# Fitting a minibinder to a SlyX helix

How can a small protein grip a helix whose greasy leucines lie among charged side chains? It must cover the hydrocarbon without cutting the charges off from water or a partner. That was the problem posed by our target, a SlyX family protein from Pseudomonadota. Every structure and binding effect here was computed, and none was measured.

The target sequence: MEQHLEHRLEKLETKLMAAEDLLDELNRTVWRQQQALELQREQLRQLAQQVKTIQPGNPLRPEDEVPPHW

The starting minibinder, 78 residues long: YKELIKTLKGVARLLEYNHRTVRGMMRGIEAKGSLSDDDISDYALLQRVLAALEDAYPDAMSLIYELEAIEAAREAAQ

Computed backbone of the complex, before any changes:
């Protein structure tokens, strides 16, 4: 009885460790997506600021050249 | 054995919760009209997680049921 129970607990622990490893892999994938979203959000914020700077308050702006810092 | 039963029931609840979460993520991908290569890769990982959860859950439940039967027999013998 006790050896049977110990064996079944060890088997369950092994299966839980396998599930934890896969959940850790899933968590790393989610973390990478969150980092990519943060980068995209920062790029959008910078672009929104540039639009605010160029805003078409004066459509007579003649040049279409890319600003030097671009 | 009563503390072990409590721990195993906690494990079973966590397995149930994670199963629902993983299945929900899978349903989200399934609802898309067109799947990217990233969606296919994510779905495959979710399938592996789901399989591992489903593999462990019956073992946890079987242990709970067996230990509860042992405890019931002990109480009946008192």
């Amino acid at each position: 009885m006790e050896q049977h129970l110990e064996h079944r607990l060890e088997k369950l622990e092994t299966k839980l460790m396998a599930a934890e490893d896969l959940l850790d892999e899933l968590n790393r994938t989610v973390w990478r997506q969150q980092q990519a979203l943060e980068l995209q959000r920062e790029q959008l914020r910078q672009l929104a600021q540039q639009v605010k700077t160029i805003q078409p308050g004066n459509p007579l702006r003649p040049e279409d050249e890319v600003p030097p810092h671009w | 054995y009563k503390e072990l039963i409590k721990t195993l029931k906690g494990v079973a609840r966590l397995l149930e919760y994670n199963h629902r979460t993983v299945r929900g993520m899978m349903r989200g991908i399934e609802a898309k009209g067109s799947l990217s290569d990233d969606d296919i890769s994510d779905y495959a990982l979710l399938q592996r997680v789901l399989a591992a959860l489903e593999d462990a859950y019956p073992d946890a439940m079987s242990l709970i049921y067996e230990l509860e039967a042992i405890e019931a027999a002990r109480e009946a013998a008192q």

Each candidate was made from the running best, and its substitutions were carried forward only where stated.

## Candidate 1

Binder Asp42, which grazed target Thr29, changed to Leu, and Glu66, salt-bridged to target Arg8, to Asp. This candidate far outperformed the start in silico and became the running best. Leu42 lightly touched target Leu26, Thr29, Val30 and Gln33, Asp66 kept the bridge, and binder Asp38 and Leu45 gained contacts. Removing a charge beside nonpolar residues may have helped, though neither substitution was tested alone.

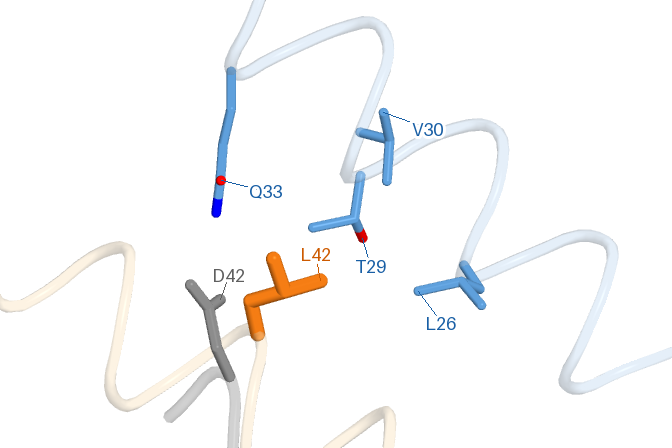
Asp42 to Leu, with the old side chain gray, the new one orange, and target Leu26, Thr29, Val30 and Gln33 blue. The close-ups each come from a single predicted structure, whose polar contacts are dashed; the text follows the consensus of the predictions, so the two can differ.

## Candidate 2

Next came binder Ser34 to Arg, in a loop without steady target contact, and Asp55 to Ser, at a salt bridge to target Lys15. The pair roughly matched the running best. Ser55 hydrogen-bonded to that lysine, perhaps offsetting the lost bridge, while Arg34 found no partner.

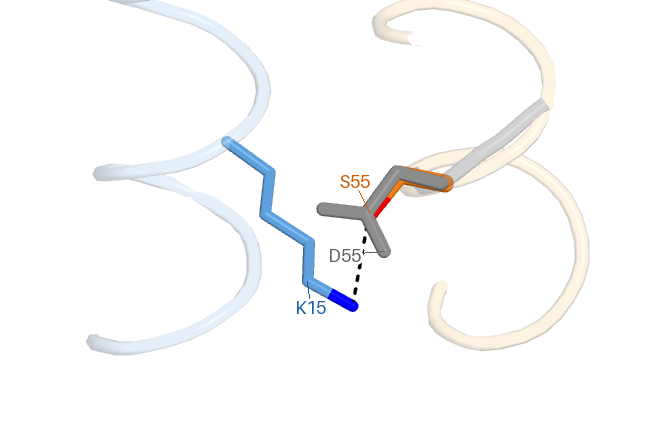
Asp55 to Ser, beside target Lys15.

## Candidate 3

Binder Leu45, lying against target Glu25, Leu26 and Thr29, changed to Ser, and Asp66, paired with target Arg8, to Trp. In silico, the result underperformed badly. No reliable complex emerged, plausibly because a hydrophobic contact and a charge pair were removed together.

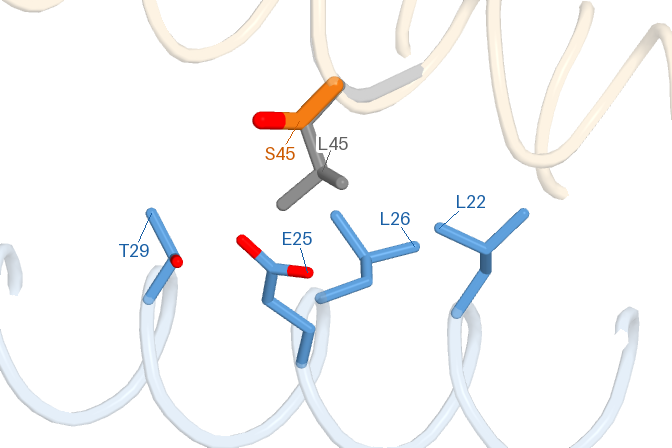
Leu45 to Ser, overlaid on the earlier pose, with target Leu22, Glu25, Leu26 and Thr29.

## Candidate 4

Binder Ala52 to Tyr and Asp55 to Thr replaced the partners of target Ala19 and Lys15, respectively. This candidate underperformed by a wide margin, and its placement was uncertain. Since position 55 had tolerated serine, crowding by tyrosine seemed the likelier cause.

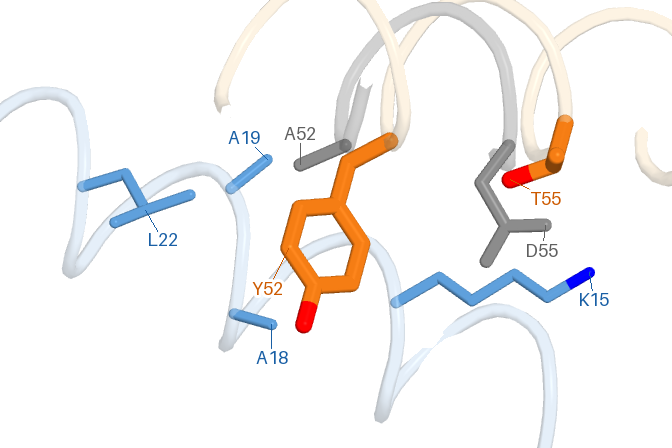
Ala52 to Tyr and Asp55 to Thr, near target Lys15, Ala18, Ala19 and Leu22.

## Candidate 5

Binder Leu4, touching target Leu9, and Ala56, touching target Lys15, both changed to Trp. The combination greatly underperformed in silico. Trp4 reached target Leu5, Glu6 and Leu9, and Trp56 met target Lys15 and Ala19, but binder Asp55 and Asp59 each lost a contact with that lysine. The rings may have displaced their neighbours.

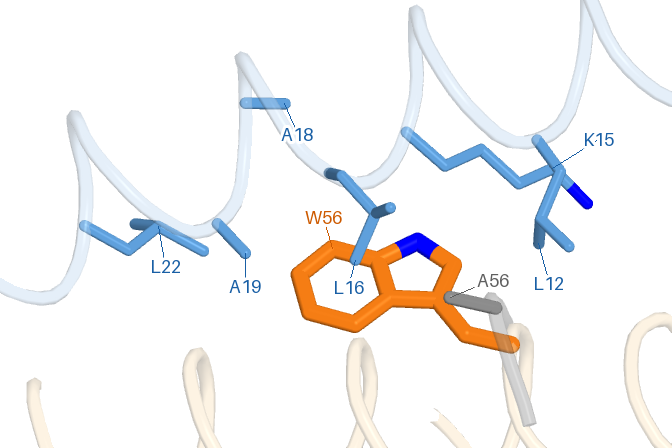
Ala56 to Trp, among target residues including Lys15 and Ala19.

## Candidate 6

Binder Asn18, against target Leu23, changed to Asp, and Leu63, against target Arg8, Leu9 and Leu12, to Val. Predicted performance hardly moved. Asp18 only brushed its partner, Val63 retained just the arginine, and binder Asp55 lost a backbone hydrogen bond. The contacts did not explain this tolerance.

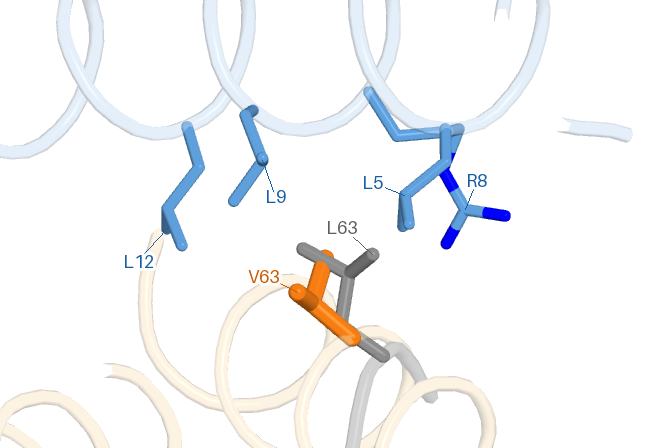
Leu63 to Val, facing target Leu5, Arg8, Leu9 and Leu12.

## Candidate 7

Binder Leu42 to Glu altered the light contact around target Val30, and Leu63 to Phe the packing on target Arg8, Leu9 and Leu12. The candidate heavily underperformed, yielding no dependable pose. A charge near nonpolar residues, an oversized ring, or both could have been responsible.

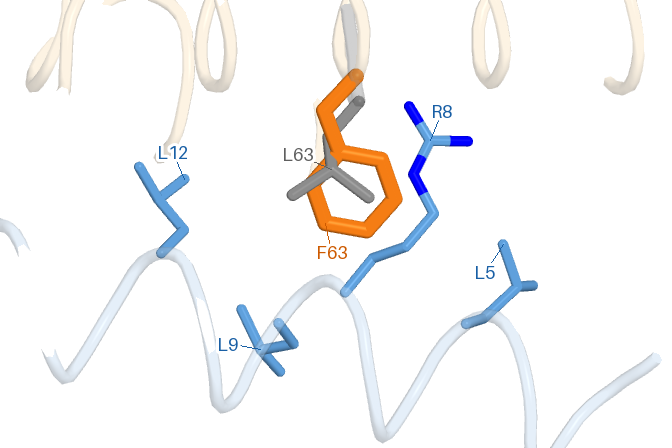
Leu63 to Phe, with target Leu5, Arg8, Leu9 and Leu12.

## Candidate 8

The same binder Leu63 changed to Glu, as did Asp66, the partner of target Arg8. This pair underperformed in silico. Both glutamates bridged to the arginine, but position 63 left target Leu9 and Leu12, and binder Ser62 lost its hydrogen bond. An extra salt bridge apparently could not repay those losses.

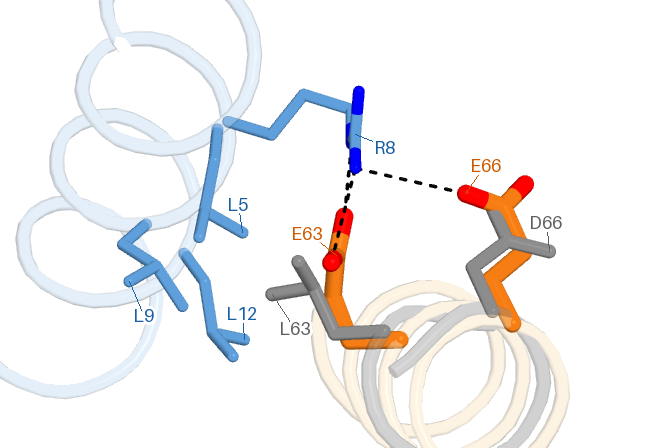
Leu63 to Glu and Asp66 to Glu, near target Leu5, Arg8, Leu9 and Leu12.

## Candidate 9

Binder Tyr1, resting on target Leu5, changed to Asn, and Leu14, without a steady target contact, to Trp. The candidate outperformed the running best in silico and replaced it. Asn1 made no lasting contact, whereas Trp14 lay against target Glu20 and Leu23, and binder Leu8 met target Leu9. The indole probably covered surface beyond leucine's reach, though its effect was not isolated.

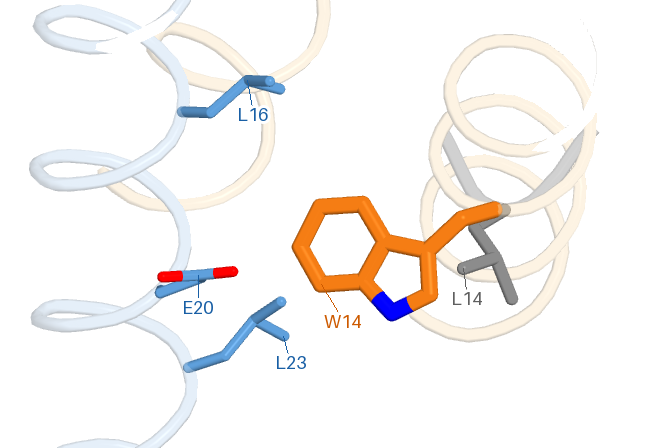
Leu14 to Trp, beside target Leu16, Glu20 and Leu23.

## Candidate 10

Binder Val11 to Ser and Arg48 to Tyr replaced residues touching target Leu16 and Leu22, respectively. The result was about level with the running best. Ser11 barely reached its leucine, Tyr48 kept its own, and binder Trp14, Met25 and Ala56 added contacts, so gains and losses may have cancelled.

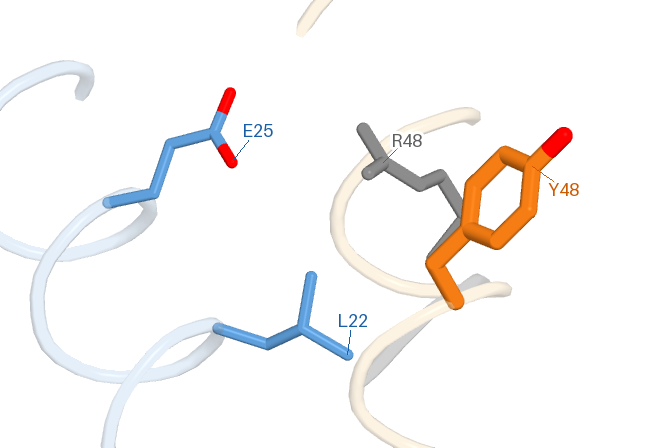
Arg48 to Tyr, near target Leu22 and Glu25.

## Candidate 11

Binder Trp14, on target Glu20 and Leu23, changed to Ile, and Leu15, on target Leu16, to Lys. Together they underperformed severely in silico. Ile14 had no steady contact, while Lys15 stayed against the leucine. Both the lost ring and a charge on hydrophobic surface were plausible costs.

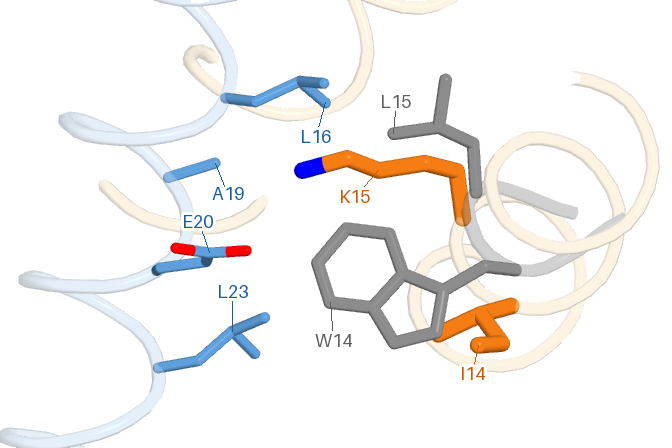
Trp14 to Ile and Leu15 to Lys, with target Leu16, Ala19, Glu20 and Leu23.

## Candidate 12

Binder Val49, nestled among target Leu22, Leu23 and Leu26, changed to Lys, and Ala52, on target Ala19, to Met. This candidate far underperformed the running best and could not be placed reliably. Burying a charge or overfilling a tight space might explain it.

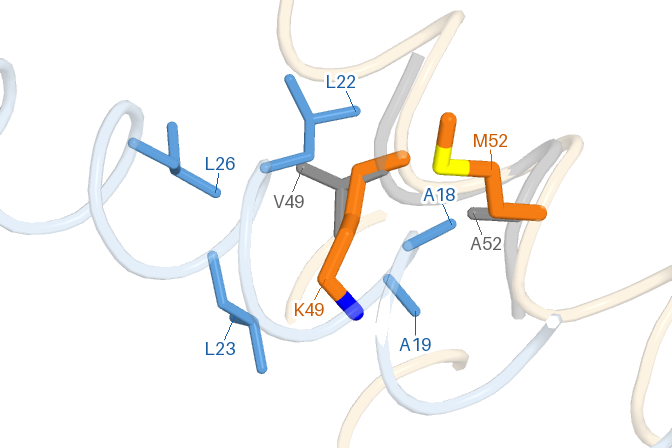
Val49 to Lys and Ala52 to Met, facing target Ala19, Leu22, Leu23 and Leu26.

## Candidate 13

Binder Leu45 to Phe and Leu63 to Arg altered the packing around target Leu26 and Leu9, respectively. In silico, the pair underperformed sharply, with no trustworthy arrangement. The ring may have fitted poorly, or the new arginine may have repelled target Arg8.

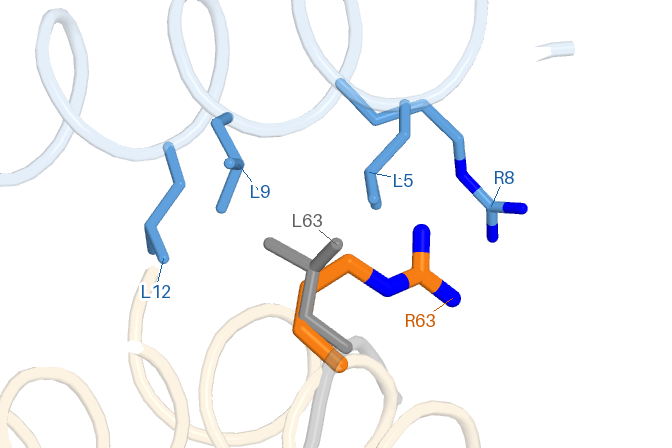
Leu63 to Arg, near target Leu5, Arg8, Leu9 and Leu12.

## Candidate 14

Binder Val22 to Leu and Leu42 to Lys changed two residues that grazed target Leu26. The candidate underperformed. Leu22 settled against target Leu23 and Leu26, but Lys42 no longer reached target Thr29, and binder Asn18 lost its contact. Charge at position 42 was a possible cause.

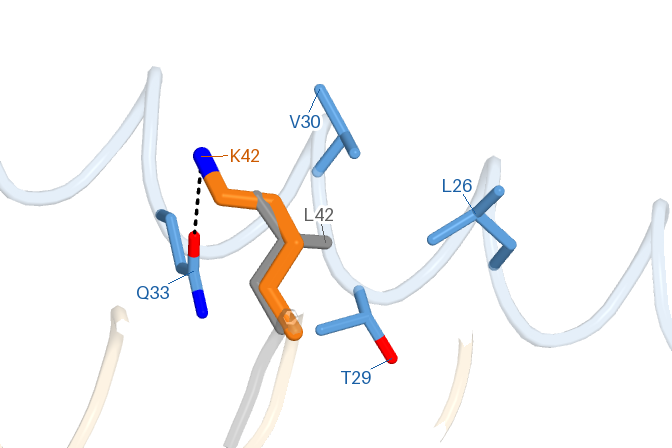
Leu42 to Lys, beside target Leu26, Thr29, Val30 and Gln33.

## Candidate 15

Binder Leu42, skimming the target from Leu26 to Gln33, changed to Lys, and Ala52, on target Ala19, to Leu. This version strongly underperformed in silico. Lys42 hydrogen-bonded to target Gln33, and Leu52 touched target Ala18, Ala19 and Leu22, yet binder Leu45 and Val49 each lost a contact. Bulk at position 52 may have wedged the helices apart.

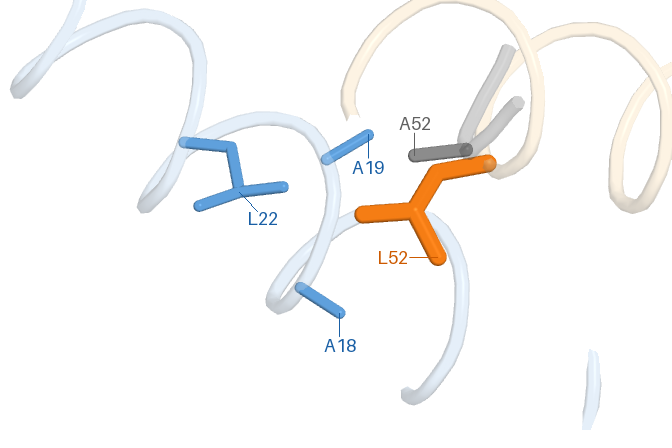
Ala52 to Leu, against target Ala18, Ala19 and Leu22.

## Candidate 16

Binder Leu8, on target Leu9, changed to Trp, and Val11, on target Leu16, to Ser. The computed outcome was essentially a tie. Trp8 spread over target Leu9, Leu12, Glu13 and Leu16, and binder Trp14 gained a contact. However, Ser11 only grazed its partner and binder Leu4, Asp59 and Leu63 shed contacts, perhaps balancing the gains.

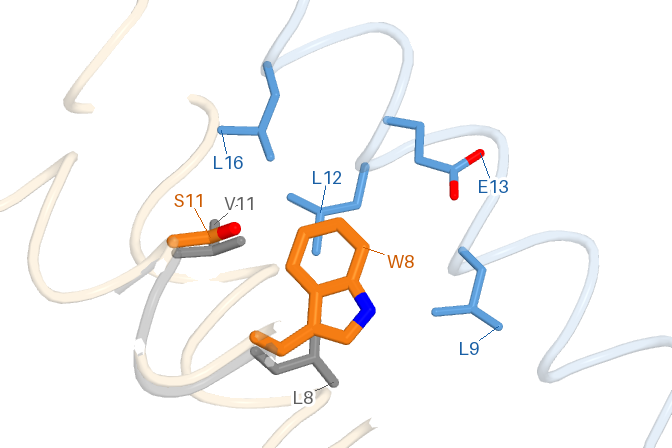
Leu8 to Trp and Val11 to Ser, with target Leu9, Leu12, Glu13 and Leu16.

## What the target asked of a binder

Candidate 9 was best overall and far outperformed the start in silico, carrying Tyr1 to Asn, Leu14 to Trp, Asp42 to Leu and Glu66 to Asp.

Its sequence: NKELIKTLKGVARWLEYNHRTVRGMMRGIEAKGSLSDDDISLYALLQRVLAALEDAYPDAMSLIYDLEAIEAAREAAQ

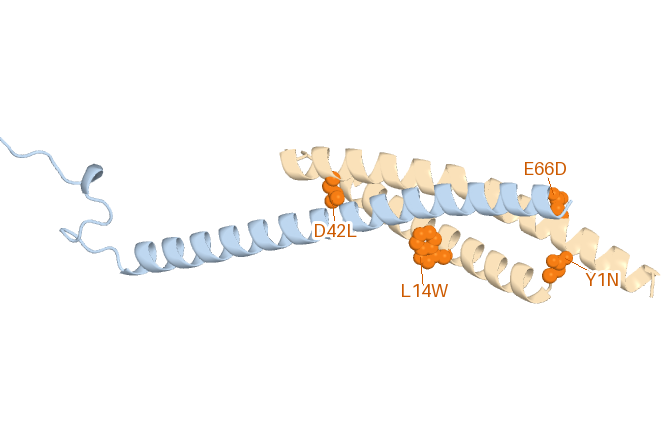
The final complex, with the target pale blue, the binder pale orange, and side chains differing from the start as orange spheres.

Although paired substitutions left individual effects uncertain, the predictions favored a hydrophobic stripe along the target's leucines, including binder Leu15, Leu45, Val49 and Leu63, extended by leucine at 42 and a large aromatic at 14. They favored small Ala52 opposite target Ala19. Alongside, binder Asp55 and Asp59 paired with target Lys15, and binder Asp66 with target Arg8, though serine was tolerated at 55.

The patterns to avoid were charge at binder positions 15, 42, 49 and 63, and bulk at 52 and possibly 4 or 56. Extra contacts brought no predicted benefit when neighbouring residues lost theirs.